# Side-chain requirements of a minibinder against a PEP-utilizing enzyme

The binder covers a largely helical surface of a PEP-utilizing enzyme from Bacillota, where aliphatic side chains and prolines lie among a few polar and charged residues. Three helices make up the 63-residue binder, and the third supplies most of its contacts. Nothing here has been assayed: all structures and effects on binding are a model's predictions.

Target sequence, possibly one domain of the enzyme: MPLTGQGRRNGRILTRPEDGDQLQPGEILVTSTTNIGWTPLFPKAAAIVTDVGAPLSHAAIVARELGIPVVVGCGDATAKLVTGDRIVVDGGQGTVRILEKIRESEDQTES

Starting binder: PLPEANFSEEQKRLIEEAVEAGGVDSEEEFEELARRMGVEPTERMLHAIAYLYARLVQRELNQ

Modelled complex:
């Protein structure tokens, strides 16, 4: 059962796969590019967004095989998003929408 | 022609062992795993190993 106030999907901007412990389960992984070292993080992510990548890139293929929504080749996702932004990813339509920017935290919180 | 993972039983066991230990998060660690498996660390083989690794992680998380 979905619960109001849970299941929020925050973007998590990472630059290195070694920082993957910062990705909380259910967050959306946002990065510039991916390589093989990123692959173990994919199951933890609710969705994956990359700046660089073609539809047949490794990231897109692996995410699809794992059943995880993915949008590649956004161009400037890491420039437009910061960790904590609330976003929605539609892998079927290839879209990323920003629901809420974390500028002035309403309660200083993602608590 | 390798998405079905033509790895031997022993090679698959090594991947499962790596998943249980956790923490494989770099190309270098996948290259080391490939070497232990007796597999040439080509891009294709590393991709295949990492995919199976991630699928096993996913299965653990979904159960």
């Amino acid at each position: 059962m979905p619960l109001t106030g849970q299941g929020r999907r925050n973007g998590r901007i990472l630059t290195r796969p070694e920082d993957g412990d910062q990705l909380q389960p259910g967050e959306i992984l946002v990065t510039s590019t991916t390589n093989i070292g990123w692959t173990p993080l994919f199951p933890k992510a609710a969705a994956i967004v990359t700046d660089v990548g073609a539809p047949l890139s490794h990231a897109a293929i692996v995410a699809r095989e794992l059943g995880i929504p993915v949008v590649v080749g956004c161009g400037d996702a890491t420039a437009k998003l910061v960790t904590g932004d609330r976003i929605v990813v539609d892998g079927g339509q290839g879209t990323v929408r920003i629901l809420e920017k974390i500028r002035e935290s309403e309660d200083q919180t993602e608590s | 022609p390798l998405p079905e993972a033509n790895f031997s039983e022993e090679q698959k066991r090594l991947i499962e062992e790596a998943v249980e230990a956790g923490g494989v998060d770099s190309e270098e660690e996948f290259e080391e795993l490939a070497r232990r498996m007796g597999v040439e660390p080509t891009e294709r083989m590393l991709h295949a190993i990492a995919y199976l690794y991630a699928r096993l992680v996913q299965r653990e998380l979904n159960q």

Each candidate alters the incumbent, the best design so far, and is compared with it. Changes always refer to the binder.

## 1. F30→Y and Q58→N

Together, F30→Y and Q58→N are predicted to be severely damaging. Binder F30, in helix 2, rests on target I36, G37 and P40. Binder Q58, in helix 3, touches target P43 and hydrogen-bonds to the backbone of target L66. The candidate cannot be placed reliably, so any cause is inferred: tyrosine brings a hydroxyl to a nonpolar patch, and the shorter asparagine may not reach the backbone.

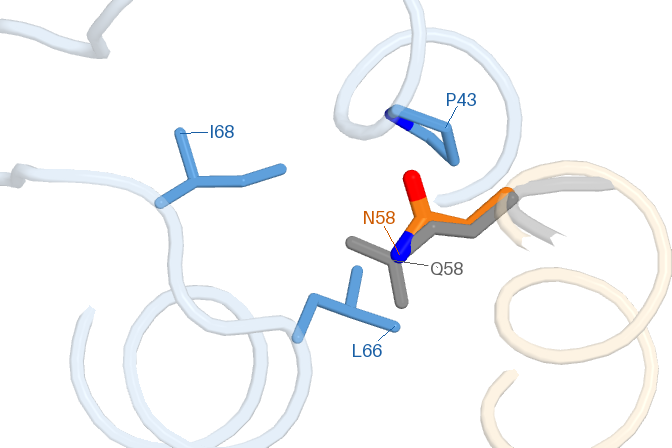
Q58→N overlaid on the incumbent's pose near target P43, L66 and I68, with the old side chain gray, the new one orange and target residues blue. These views use one predicted model apiece and draw its polar contacts as dashes; the description keeps to bonds found in a majority of the models.

## 2. A50→D and Q58→H

With A50→D and Q58→H, the modelled interaction gets much weaker. Binder A50, in helix 3, sits against target I36 and T39, where aspartate would probably bury a charge. Histidine may not reproduce glutamine's backbone hydrogen bond. No dependable binding geometry emerges to test either idea.

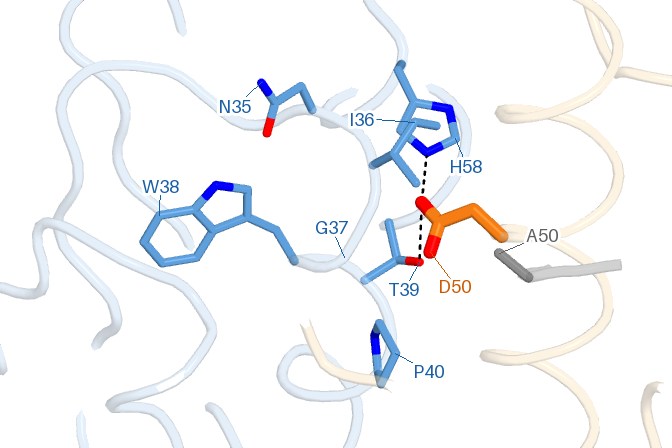
A50→D among target residues including I36, T39 and P40.

## 3. L46→V and A50→R

Combining L46→V with A50→R is expected to hurt badly. Binder L46, also in helix 3, meets target I36, which the shorter valine may miss. Arginine is long and charged, plausibly too much for the space alanine occupies. The candidate's placement is uncertain.

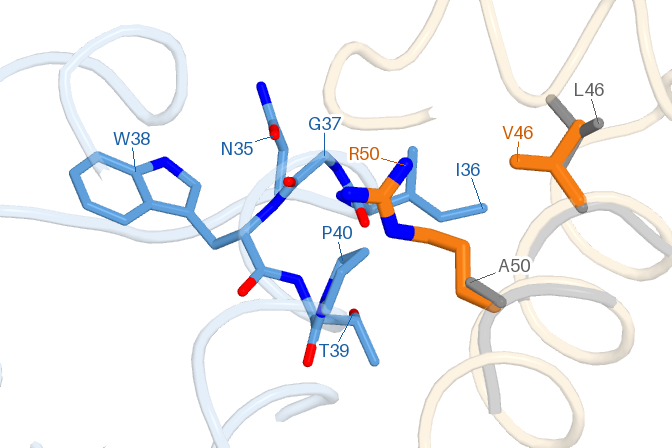
L46→V and A50→R overlaid on the incumbent's pose near target I36, T39 and P40.

## 4. F30→L and H47→Y

The pair F30→L and H47→Y is predicted to be harmful. Leucine preserves hydrophobicity but gives up the flat ring lying against target I36, G37 and P40. Binder H47, in helix 3, contacts and hydrogen-bonds to target H58, and tyrosine would position its polar group differently. Either change could be responsible, and the new contacts cannot be assigned.

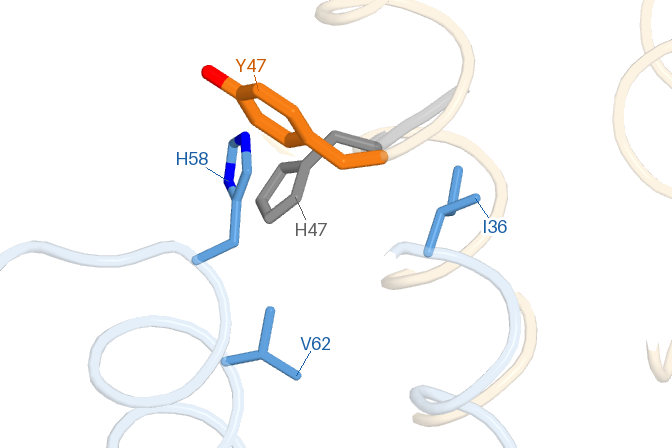
H47→Y overlaid on the incumbent's pose beside target I36, H58 and V62.

## 5. F30→Y and Y51→R

A much weaker modelled interaction follows F30→Y and Y51→R. Binder Y51, in helix 3, lies against target E65 and L66. Arginine could in principle pair with the glutamate, but the complex is too uncertain to show this. Losing the ring may be costly, although the tyrosine at binder position 30 is again a suspect.

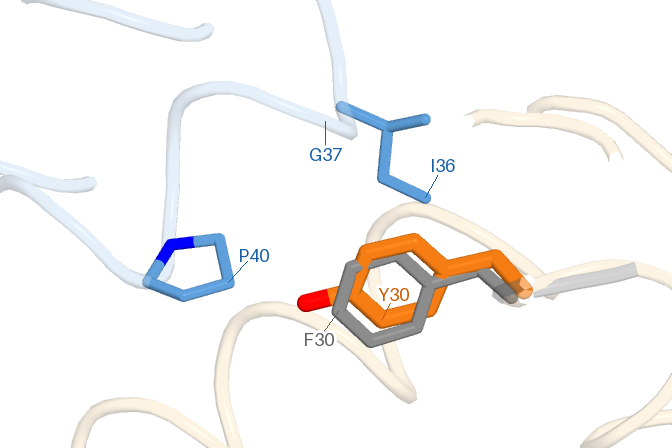
F30→Y overlaid on the incumbent's pose near target I36, G37 and P40.

## 6. A50→L and R55→G

A50→L with R55→G is predicted to be very harmful. Leucine is nonpolar like alanine but may crowd target I36 and T39. Glycine removes the side chain with which binder R55 touches target L66, and it tends to destabilize helices. Without a trustworthy model of the complex, these effects cannot be separated.

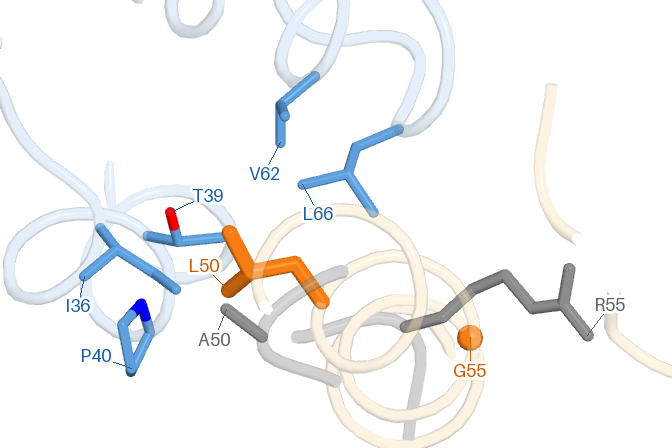
A50→L and R55→G overlaid on the incumbent's pose near target I36, T39 and L66.

## 7. E27→K and V57→I

E27→K and V57→I are together expected to help, and this candidate becomes the incumbent. In helix 2, lysine keeps the glutamate's contact with target I36 while reversing the charge. In helix 3, isoleucine retains valine's contact with target P43 and also reaches target P40. Extra nonpolar coverage of the prolines is a plausible explanation, though neither change is tested alone.

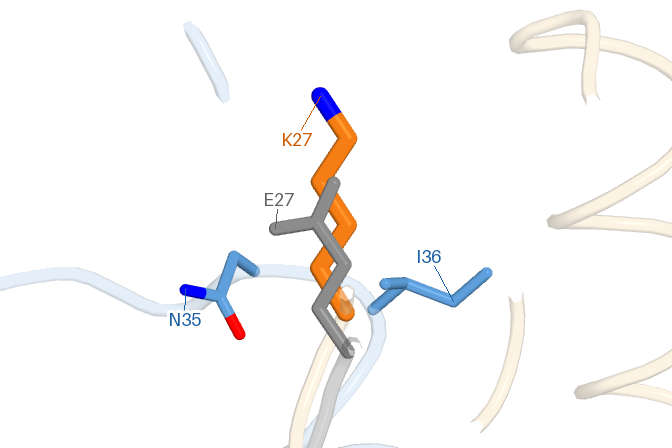
E27→K beside target N35 and I36.

## 8. I57→V and Q58→S

The combination of I57→V and Q58→S is predicted to be highly damaging, and its binding geometry is unresolved. Valine presumably gives up target P40, while serine is probably too short to bond to the backbone of target L66. Since the starting design accommodates valine, suspicion falls mainly on the serine.

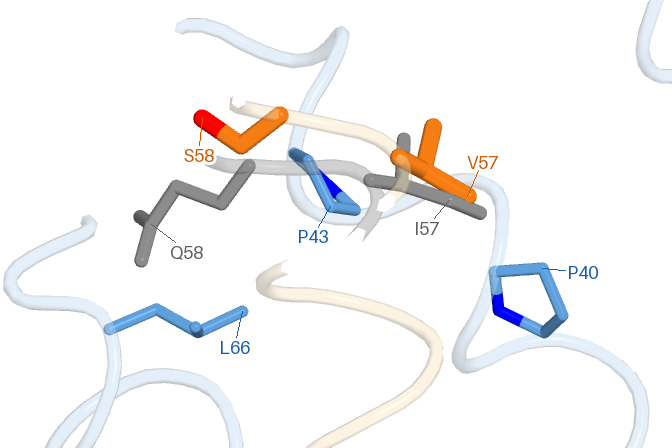
I57→V and Q58→S near target P40, P43 and L66.

## 9. V24→A and H47→W

With V24→A and H47→W, the modelled interaction gets much stronger, and both changes pass into a new incumbent. Binder H47 touches target I36 and H58. Tryptophan keeps these contacts and the hydrogen bond to target H58, and extends to target N35, T39, A59 and V62. Its indole combines a broad nonpolar face with a hydrogen-bond donor, which suits this mixed surface.

At binder loop position 24, valine only grazes target P40, and alanine grazes target G37 and P40. Tryptophan is thus the likelier source of the gain, but its share is not isolated.

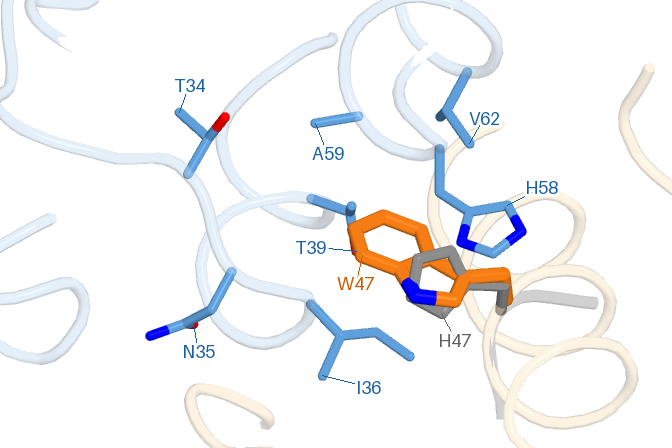
H47→W among target N35, I36, T39, H58, A59 and V62.

## 10. Y51→E and L61→K

Introducing Y51→E and L61→K is expected to hurt greatly. Binder Y51 now covers target V62, E65 and L66, so glutamate would trade its ring for a charge near another acid. Binder L61, late in helix 3, meets target P43 and K44, where lysine could likewise face repulsion. Both readings are tentative because the binder has no settled position.

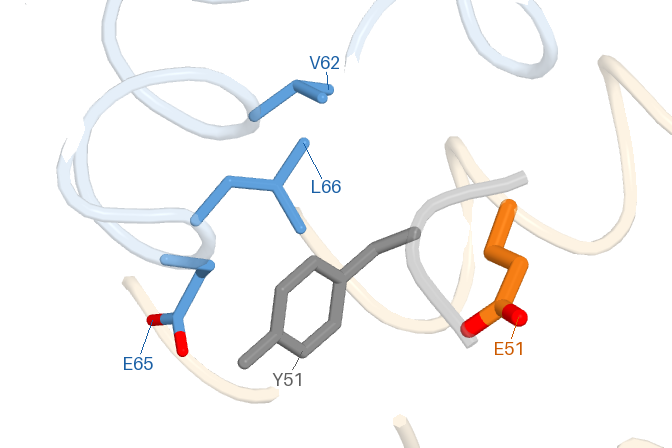
Y51→E beside target V62, E65 and L66.

## 11. L2→I and Y51→T

L2→I and Y51→T make the modelled interaction far weaker, leaving the binder's placement in doubt. Binder L2, in the N-terminal loop, touches target V62, and isoleucine is a conservative replacement. Threonine is much smaller than tyrosine and less suited to a helix. As with arginine and glutamate there, lost aromatic coverage of target V62, E65 and L66 may be the problem.

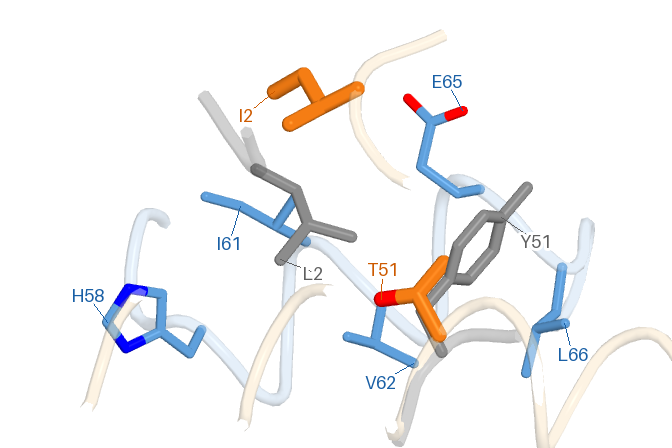
L2→I and Y51→T overlaid on the incumbent's pose near target I61, V62, E65 and L66.

## 12. P1→T and F30→E

The prediction for P1→T with F30→E is strongly harmful. Binder P1 only brushes target I61, whereas binder F30 lies firmly against target I36 and P40. A carboxylate on that nonpolar patch seems the more probable cause, although no reliable arrangement is available to inspect.

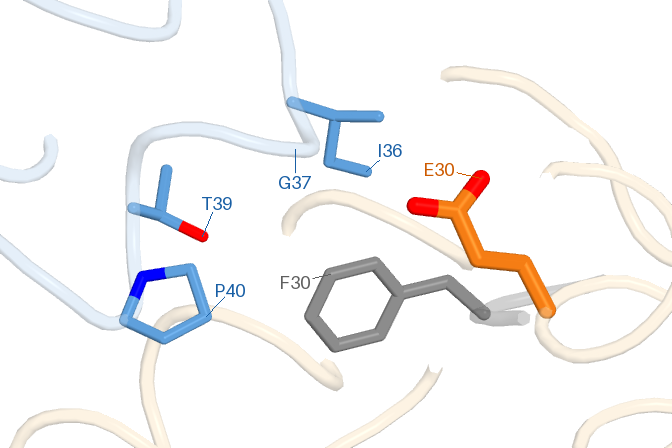
F30→E overlaid on the incumbent's pose near target I36, G37, T39 and P40.

## 13. E43→P and Q58→M

Making E43→P and Q58→M is predicted to be very damaging. Binder E43, early in helix 3, has only a glancing contact with target H58 in the incumbent, but proline would constrain the binder's backbone. Methionine has roughly glutamine's reach yet cannot donate a hydrogen bond to target L66. The candidate's own contacts are undetermined, so length alone may be insufficient at binder position 58, but this is not established.

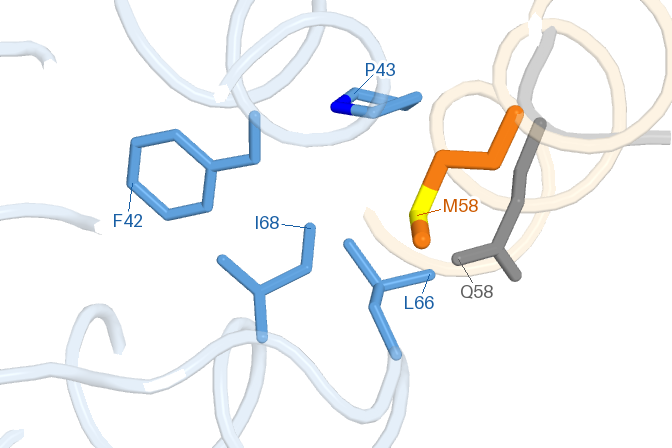
Q58→M overlaid on the incumbent's pose near target F42, P43, L66 and I68.

## 14. A54→P and R55→H

The modelled interaction weakens sharply with A54→P and R55→H. Binder A54 nestles against target P43 and L66, and proline at this midpoint would probably distort helix 3. Histidine may also lose arginine's contact with target L66. No clear binding mode is found.

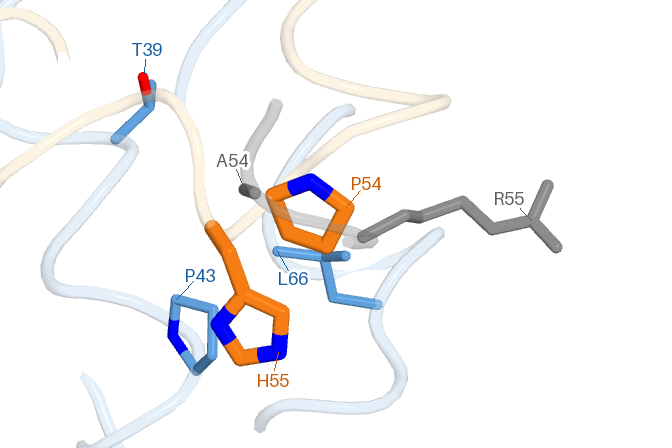
A54→P and R55→H overlaid on the incumbent's pose near target T39, P43 and L66.

## 15. E16→R and E29→K

E16→R and E29→K are jointly predicted to be advantageous, and both are carried forward in the next incumbent. Neither binder position, in helices 1 and 2 respectively, touches the target consistently before or after, so contacts do not explain the gain. Replacing acids with bases might improve long-range electrostatics or the charge balance of this glutamate-rich binder.

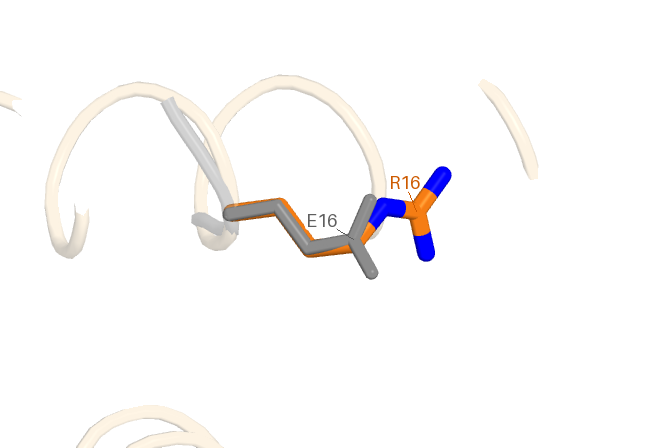
E16→R, with no target residue close enough to be drawn.

## 16. L2→F and D25→L

L2→F with D25→L is expected to hurt, and the incumbent stands. Binder L2 now touches target I61, and phenylalanine adds target H58 and V62. Binder loop residue D25 lies against target P17 and the like-charged E18. Leucine removes that apparent repulsion and contacts target P17, P40 and L41. These seemingly favorable contacts do not account for the outcome; aspartate may help shape the loop.

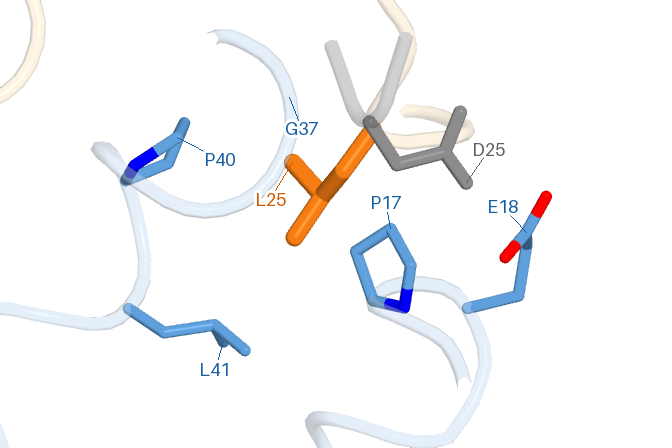
D25→L near target P17, E18, P40 and L41.

## The best design and what the target favors

The best design is candidate 15, which carries E16→R, V24→A, E27→K, E29→K, H47→W and V57→I. Its interface is modelled with confidence, and its predicted interaction is much stronger than that of the starting binder.

Final binder: PLPEANFSEEQKRLIREAVEAGGADSKEKFEELARRMGVEPTERMLWAIAYLYARLIQRELNQ

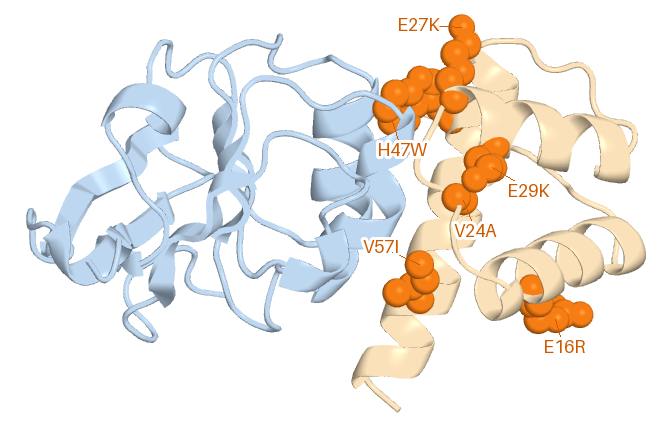
The final complex, with the target pale blue, the binder pale orange and side chains that differ from the start as orange spheres.

Because changes come in pairs, preferences at single positions are inferences. The predictions favor a continuous helix 3 with large side chains around small ones. Binder W47 spans the surface from target I36 to V62 and hydrogen-bonds to target H58, while binder Y51 covers target V62, E65 and L66. Alanines at binder positions 50 and 54 appear to allow close approach. Binder F30, I57 and L61 supply nonpolar contact along target I36, P40 and P43, and binder Q58 offers a donor long enough to reach the backbone of target L66. At the periphery, the favored design has basic residues at binder positions 16, 27 and 29.

The predictions argue against bulk or charge at binder position 50, replacing binder F30, Y51 or Q58, and placing proline or glycine in the middle of helix 3. Added hydrophobic contact in the binder's loops does not by itself ensure stronger predicted binding.